# Mutating a nanobody against a Kribbella maleylpyruvate isomerase family enzyme

Target, a maleylpyruvate isomerase family mycothiol-dependent enzyme from an unclassified Kribbella (possibly one domain of it): MALTDVKTVVARLNTLLTYLDDATARAASGLPGWSRGHVITHIANFSEAMTRQVEEALKGRVVEVYDGGRPARNAGIEAGAHRPAVELTTHLERATSALVTAWDKVGPDDWTRPILHRNSNLSAGLDSTWRELAIHTVDLDLGITPASWSPAFCLHLLDFLRPRTPEAIHLVLHPDDGPTWETGTGEDRVLTGTLTDLTAWYAGRTPPGLITGPTPDLLPWP

Starting nanobody, numbered sequentially like the target: EVQLVESGGGLVQPGGSLRLSCTTSTSDLKIRMMGWYRQAPGKQRELVASITSRGSTNYADSMKGRFTISRDNARNTVFLEMNNLTTEDTAVYYCNAAYSTGSGVYLVYWGQGTQVTVSS

Modelled complex:
Amino acid sequence: MALTDVKTVVARLNTLLTYLDDATARAASGLPGWSRGHVITHIANFSEAMTRQVEEALKGRVVEVYDGGRPARNAGIEAGAHRPAVELTTHLERATSALVTAWDKVGPDDWTRPILHRNSNLSAGLDSTWRELAIHTVDLDLGITPASWSPAFCLHLLDFLRPRTPEAIHLVLHPDDGPTWETGTGEDRVLTGTLTDLTAWYAGRTPPGLITGPTPDLLPWP
Amino acid sequence: EVQLVESGGGLVQPGGSLRLSCTTSTSDLKIRMMGWYRQAPGKQRELVASITSRGSTNYADSMKGRFTISRDNARNTVFLEMNNLTTEDTAVYYCNAAYSTGSGVYLVYWGQGTQVTVSS
């Protein structure tokens, strides 16, 4: 169940940041143009936005993901990114704790309740929570790499990212340590590597190990 | 009081097509999002497709490429065009809509559902 995996990633994320100092927070992350402070602020702000999605859905309502849309989201990240490390980690701990508490309230009959996040429902929102936390933990560039991703997470992420494969491409992934995965119809592109390396590549992240084969250019994240 | 009226369900052969429609009873309210869900016997209700007032769509992975959601904003109507149907598409299909309260909060209403049966 993805909620158990979300809790594991939250614990890992907060442990990773226990000794964060200001200099480390200001330094570049794995995301171009973003410091670690930007990544931490994004995760905290996402956690608050998703908490509101969950809590309102449980009341039979939907709300905007961010009041003011993408410009407000982007402004909020920039506004918080330069805070001292203690403020960044305190905010993140509080926001991720509230998010887990909100998800714990979701009962068996609640998973189909609509939310505006991706115009979806609570089941998809939990999957989004899992992806956001797992991927951005890697993006912190503090020693956690895609090698930490479970096989279940990798297969989930590969399926979610299918829109990244152009229609003219038949992408075939042959993991050394997992099942064959494929998508699309068209010119064959067969890649080999570990499951986590192939998944990292498909997600636009630098794989820690080697991928062999003719990589296609990928479409944007969905 | 908001009412959602679904139509277009029925019996169809495998490989066939159906077009479902859902119209709201209140055209004066802003509708932020409309969607189609389905529930097969013994299964949980699941998302099929959703569409926002600005036309942004979302499809469940299993329906992608076969089903199309569209919206007529002037009539507050949402459509689900279902192609290449299989027996696994047999379900009650429910429409929902999220209506503005004027404060950035939207109330969600559900229709009564319409039966789609795919049988040879």

All structures and binding outcomes here were predicted by computation, not measured.

## Round 1: Arg32→Gln

Arg32→Gln, in the nanobody's CDR1, made predicted binding much weaker. The arginine had formed a salt bridge with target Glu64 and rested against target Leu116. Glutamine is shorter and uncharged, so it could not supply that charge pairing, a likely reason for the drop. The variant could not be placed reliably on the target.

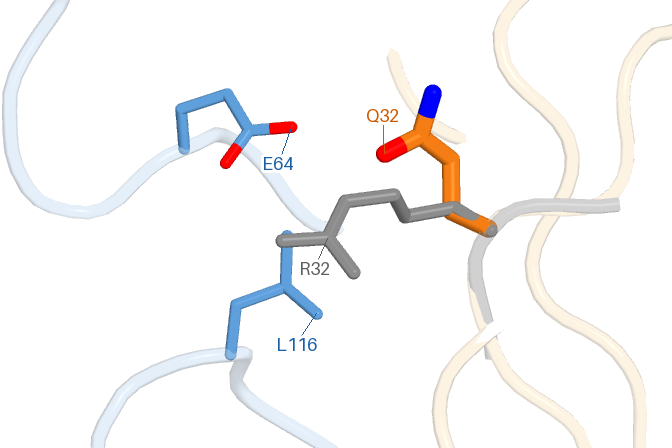
Arg32→Gln overlaid on the earlier pose near target Glu64 and Leu116, with the old side chain gray, the new one orange and target residues blue. Dashes in these pictures mark polar contacts in a single prediction; the text counts only contacts that most of the models share.

## Round 2: Ser56→Asn and Val108→Phe

With Ser56→Asn in CDR2 and Val108→Phe in CDR3, the design scored far below the running best, still the starting nanobody. Ser56 had hydrogen-bonded to target Asn119. Val108 had lain against target Gly60, Arg61 and Pro114, its backbone hydrogen-bonded to that of Gly60. An aromatic ring may have crowded this spot, but the variant's pose was uncertain and either mutation could have been responsible.

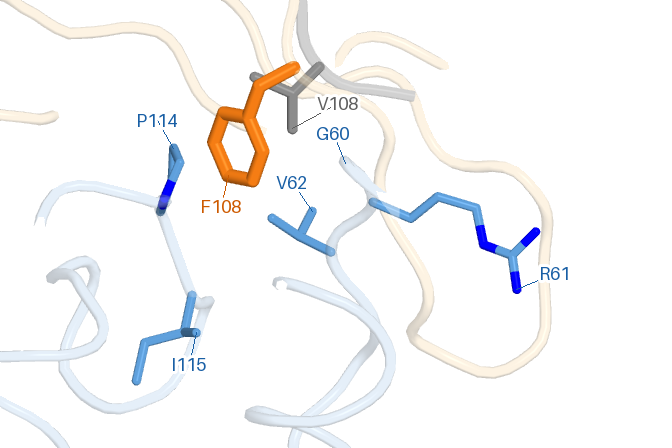
Val108→Phe overlaid on the earlier pose, with target Gly60, Arg61, Val62, Pro114 and Ile115.

## Round 3: Val108→Leu

The modelled interaction got much weaker with Val108→Leu alone, and no dependable pose emerged. Leucine is hydrophobic like valine, but longer and branched farther from the backbone. Valine's compact shape, which favors an extended chain, may have been what let it fit by target Pro114 while pairing with target Gly60.

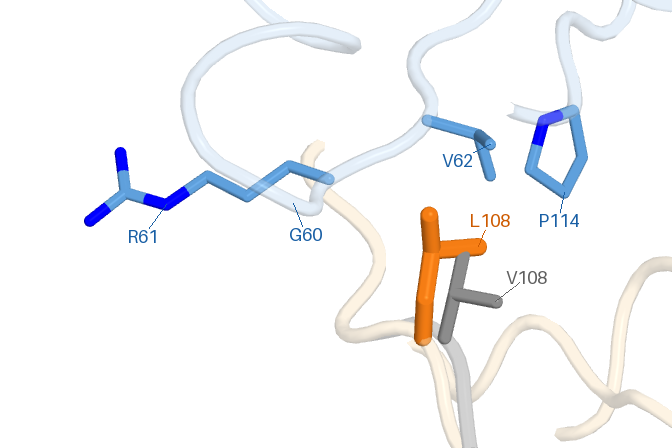
Val108→Leu with target Gly60, Arg61, Val62 and Pro114.

## Round 4: Thr52→Asp and Leu107→Glu

Thr52→Asp in CDR2 and Leu107→Glu in CDR3 made predicted binding stronger. Leu107 had simply leaned on target Arg61; glutamate kept that contact and added a salt bridge. Asp52 likewise kept threonine's contact with target Asn119 and added a hydrogen bond.

Elsewhere, nanobody Gly104 gained a backbone hydrogen bond with target Glu64, while nanobody Ser50, Ser56 and Asn58 each gave up a contact with target Arg118 or Asn119. The new polar pairings plausibly outweighed those losses, though their shares could not be separated. Both mutations entered the running best.

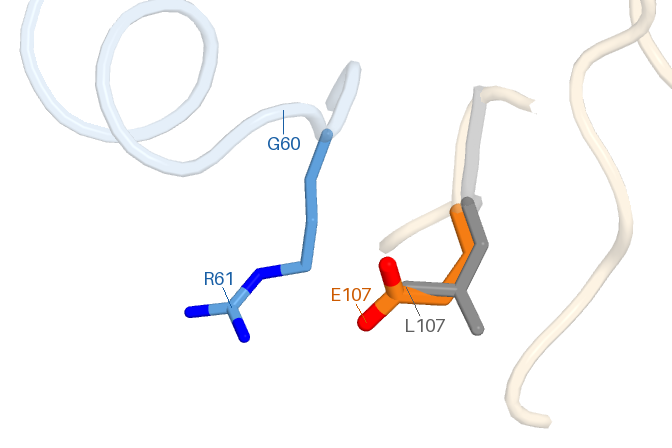
Leu107→Glu with target Gly60 and Arg61.

## Round 5: Arg32→Ile and Glu107→Gln

Combining Arg32→Ile with Glu107→Gln left predicted binding far weaker and the pose unresolved. Both replacements were neutral, removing the charges that had paired with target Glu64 and Arg61. Isoleucine's hydrophobic surface and glutamine's hydrogen-bonding ability apparently could not compensate.

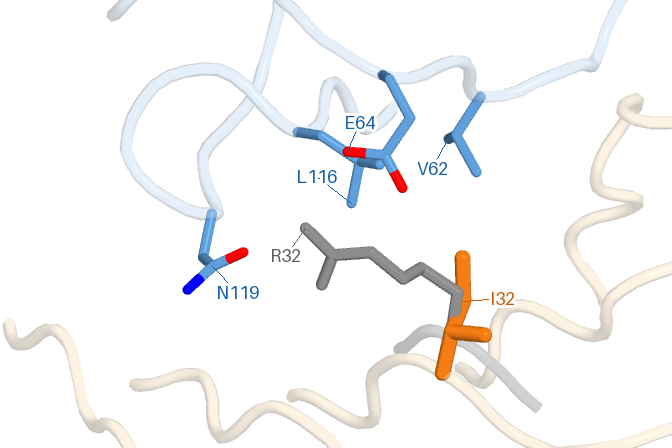
Arg32→Ile with target Val62, Glu64, Leu116 and Asn119.

## Round 6: Met33→Val

Met33→Val, in CDR1, scored far below the running best. Methionine's long, flexible side chain had reached both Leu116 and Asn119 on the target, whereas valine reached only Leu116. Shorter reach probably contributed, although that modest change in contacts did not fully explain so large a drop.

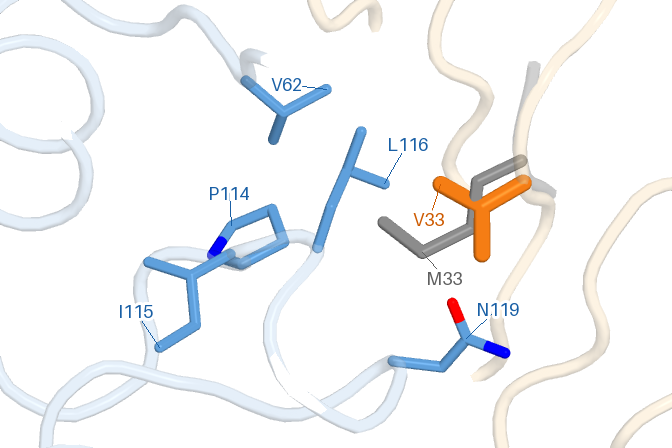
Met33→Val with target Val62, Pro114, Ile115, Leu116 and Asn119.

## Round 7: Arg32→Thr and Glu107→Lys

The modelled interaction became far weaker with Arg32→Thr and Glu107→Lys, and the nanobody's placement was unreliable. Threonine lacked the charge to pair with target Glu64, while lysine would have brought a positive charge next to target Arg61. A lost attraction, a new repulsion or both could account for the result.

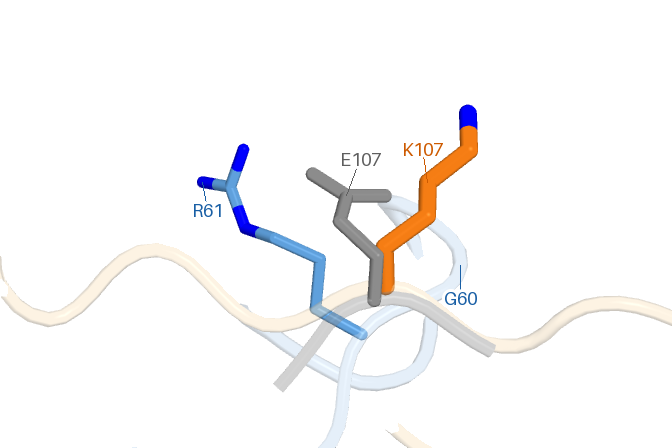
Glu107→Lys overlaid on the earlier pose, with target Gly60 and Arg61.

## Round 8: Arg54→Leu and Asn58→Thr

Arg54→Leu and Asn58→Thr, both in CDR2, scored above the running best and were carried forward. Neither arginine nor leucine at position 54 touched the target consistently. Asn58 had hydrogen-bonded to the backbone of target Asn119, whereas Thr58 only grazed target Arg118 and Asn119. Nanobody Ser50 and Asp52 also lost hydrogen bonds to Asn119, while framework Trp110 regained contact with target Pro114. These changes offered no clear explanation for the gain.

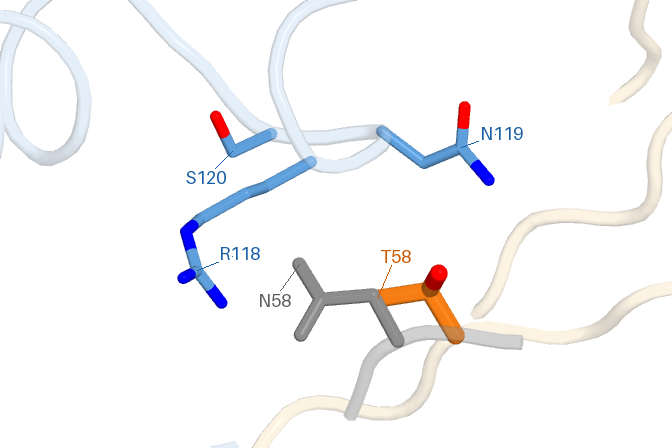
Asn58→Thr with target Arg118, Asn119 and Ser120.

## Round 9: Gly104→Ser and Glu107→Arg

Predicted binding was much weaker after Gly104→Ser and Glu107→Arg in CDR3. Gly104 had paired backbone to backbone with target Glu64, a bond that serine could in principle keep. Arginine at 107, however, would have faced the like charge of target Arg61. That made it the likelier cause, but with paired mutations and no trustworthy pose, this remained an inference.

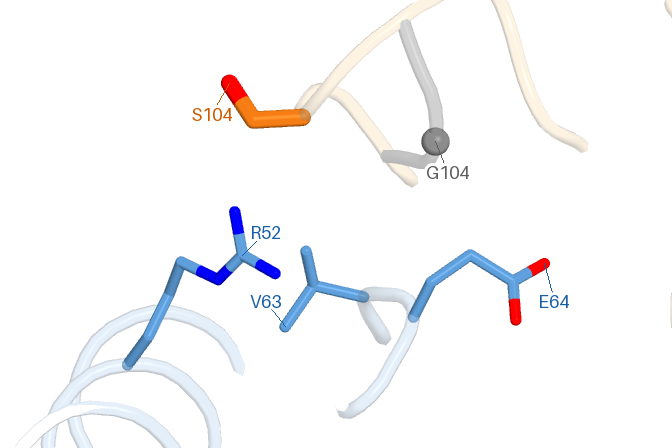
Gly104→Ser overlaid on the earlier pose, with target Arg52, Val63 and Glu64.

## Round 10: Asp52→Asn and Tyr106→Phe

Asp52→Asn in CDR2 with Tyr106→Phe in CDR3 scored far below the running best. Position 52 only brushed target Asn119, before and after. Tyr106 had contacted target Val62, Glu64 and Leu116, hydrogen-bonding to Glu64 and to the backbone of Val62. Phenylalanine kept the Val62 and Leu116 interactions but lost those with Glu64, and the nanobody shifted. The missing tyrosine hydroxyl was the most evident explanation, though it was not tested alone.

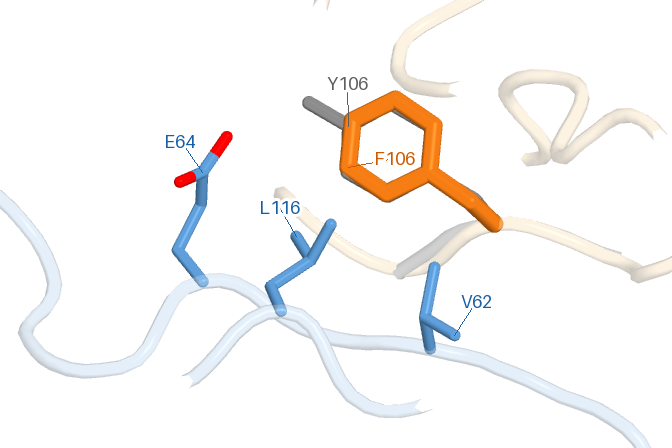
Tyr106→Phe with target Val62, Glu64 and Leu116.

## Round 11: Thr101→Ile

With Thr101→Ile in CDR3, the modelled interaction got stronger. Threonine had made no lasting contact with the target, but isoleucine settled against target Arg61. An arginine has a hydrocarbon stem beneath its charged tip, so a larger nonpolar neighbor could plausibly cover it while nanobody Glu107 paired with the charge. Ile101 joined the running best.

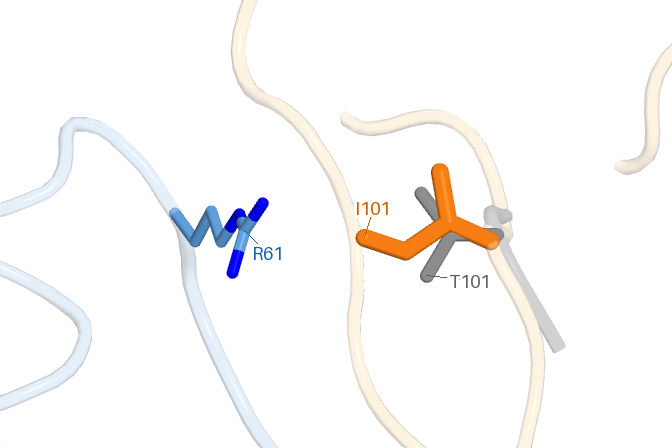
Thr101→Ile with target Arg61.

## Round 12: Ile101→Thr and Glu107→Leu

Restoring two starting residues, through Ile101→Thr and Glu107→Leu, made predicted binding far weaker. Thr101 no longer reached target Arg61, and Leu107 touched it without a salt bridge. The pose moved, costing nanobody Gly104 and Tyr106 contacts with target Glu64, and nanobody Thr58 a hydrogen bond it had by then formed with target Asn119. The drop exceeded the earlier gain from Ile101, suggesting that Glu107 mattered in its own right.

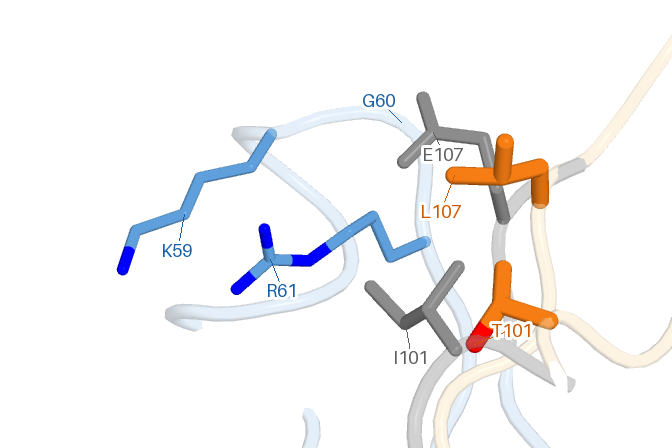
Glu107→Leu and Ile101→Thr with target Lys59, Gly60 and Arg61.

## Round 13: Val105→Tyr and Val108→Gln

The CDR3 pair Val105→Tyr and Val108→Gln scored far below the running best. Both valines had lain against target Arg61. The nanobody now adopted a different pose, with Tyr105 by target Asp127. Gln108 lost the backbone pairing with target Gly60, instead hydrogen-bonding to target Asn121 and the backbone of target Thr112. The larger, more polar side chains may have fitted the original site poorly.

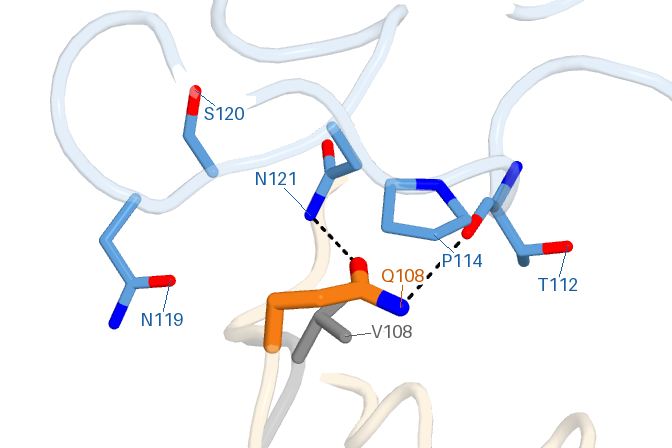
Val108→Gln with target Thr112, Pro114, Asn119, Ser120 and Asn121, the old binder overlaid on the new pose.

## Round 14: Ser103→Lys and Gly104→Ser

Ser103→Lys and Gly104→Ser in CDR3 left predicted binding about the same. Position 103 made no persistent target contact with either side chain. Ser104 kept the backbone bond with target Glu64, nestled against that residue and added a hydrogen bond to target Asp67, while nanobody Thr58 lost its bond to target Asn119. Gains and losses may have cancelled, and the pair was not kept. Serine's tolerance here pointed further toward Arg107 as the problem in round 9.

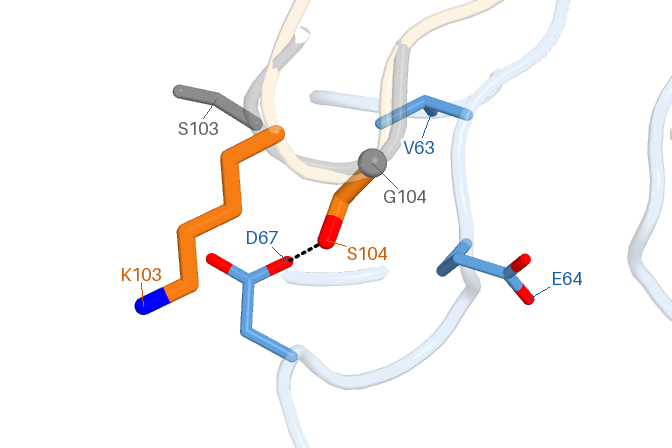
Gly104→Ser and Ser103→Lys with target Val63, Glu64 and Asp67.

## Round 15: Tyr106→Arg

Tyr106→Arg made the modelled interaction much weaker, leaving no convincing pose. Arginine might have paired with target Glu64, but it lacked the aromatic ring that had contacted target Val62 and Leu116. A complementary charge apparently could not replace tyrosine's combination of ring and hydroxyl.

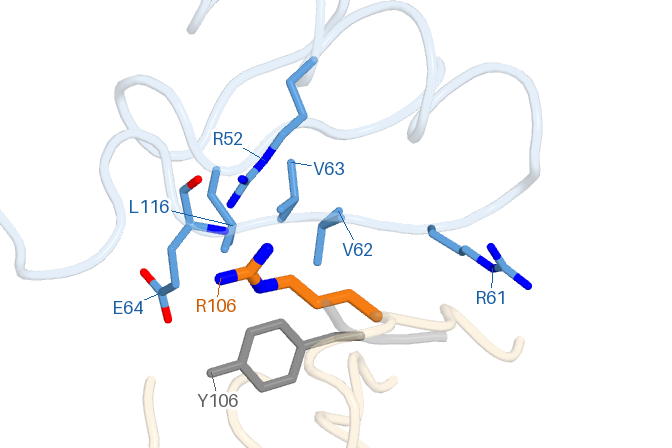
Tyr106→Arg overlaid on the earlier pose, with target Arg52, Arg61, Val62, Val63, Glu64 and Leu116.

## Round 16: Ser103→Met and Tyr106→Phe

With Ser103→Met and Tyr106→Phe, the design scored far below the running best, and its pose was in doubt. Ser103 had not engaged the target steadily, whereas Tyr106 had hydrogen-bonded to target Glu64. Phenylalanine had now accompanied a large drop with two different partner mutations, strengthening the inference that the hydroxyl mattered.

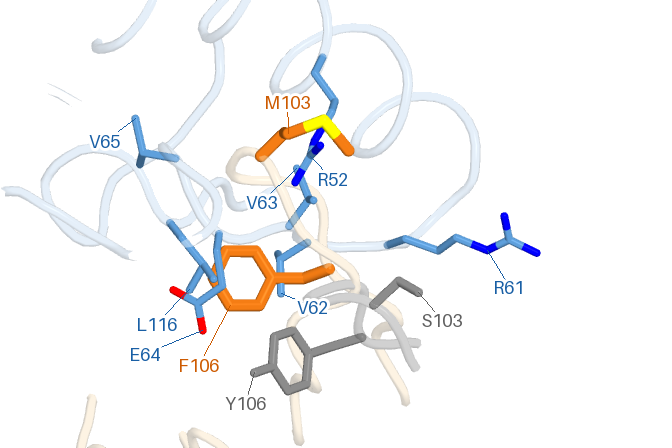
Ser103→Met and Tyr106→Phe overlaid on the earlier pose, with target Arg52, Arg61 through Val65, and Leu116.

## Round 17: Met33→Pro and Glu107→Asp

Predicted binding was far weaker with Met33→Pro and Glu107→Asp. Met33 had by then only skimmed target Leu116 and Asn119. In a different pose, Pro33 met target Arg118 and formed a backbone hydrogen bond to Asn119, while Asp107 paired with target Arg70 instead of Arg61. Aspartate's shorter reach or proline's constraint on the CDR1 backbone could have displaced the nanobody.

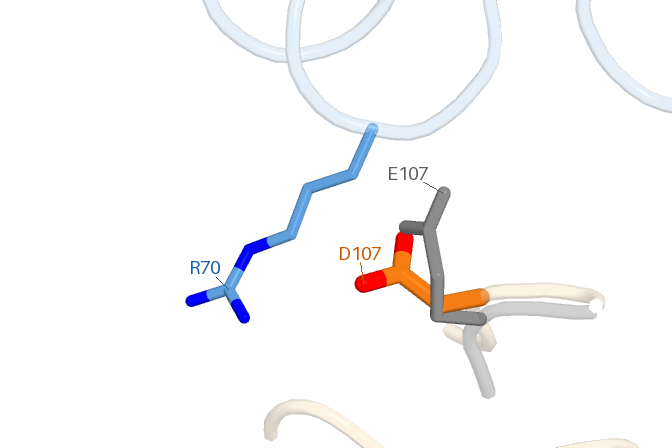
Glu107→Asp with target Arg70, the old binder overlaid on the new pose.

## The overall best design

The design from round 11 was the overall best, carrying Thr52→Asp, Arg54→Leu, Asn58→Thr, Thr101→Ile and Leu107→Glu. It scored far above the starting nanobody, and its interface was predicted with confidence.

Final nanobody: EVQLVESGGGLVQPGGSLRLSCTTSTSDLKIRMMGWYRQAPGKQRELVASIDSLGSTTYADSMKGRFTISRDNARNTVFLEMNNLTTEDTAVYYCNAAYSIGSGVYEVYWGQGTQVTVSS

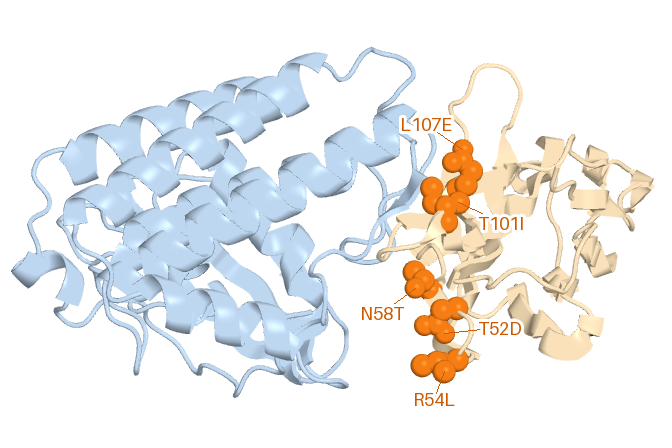
The whole final complex, with the target pale blue, the nanobody pale orange and side chains that differ from the start as orange spheres.

## What this target wants from a binder

The predictions favored a CDR3 running along target residues 60 to 64, with backbone hydrogen bonds from nanobody Val108 to Gly60, Tyr106 to Val62, and Gly104 to Glu64. Target Arg61 was best served by a glutamate at nanobody position 107 and nonpolar neighbors at 101, 105 and 108. Target Glu64 and Leu116 favored the long, positive Arg32 and the ring and hydroxyl of Tyr106.

Around this core, nanobody Thr58 hydrogen-bonded to target Asn119, and framework Gln44 and Trp110 contacted target Thr112 and Pro114, respectively. Individual CDR2 hydrogen bonds appeared more expendable, and nanobody positions 103 and 104 together accepted lysine and serine.

The predictions argued against removing the charge at nanobody position 32, replacing Tyr106, enlarging Val108 or shortening Met33. They also disfavored neutral, positive or shorter replacements for Glu107, although each of those was tested alongside another mutation.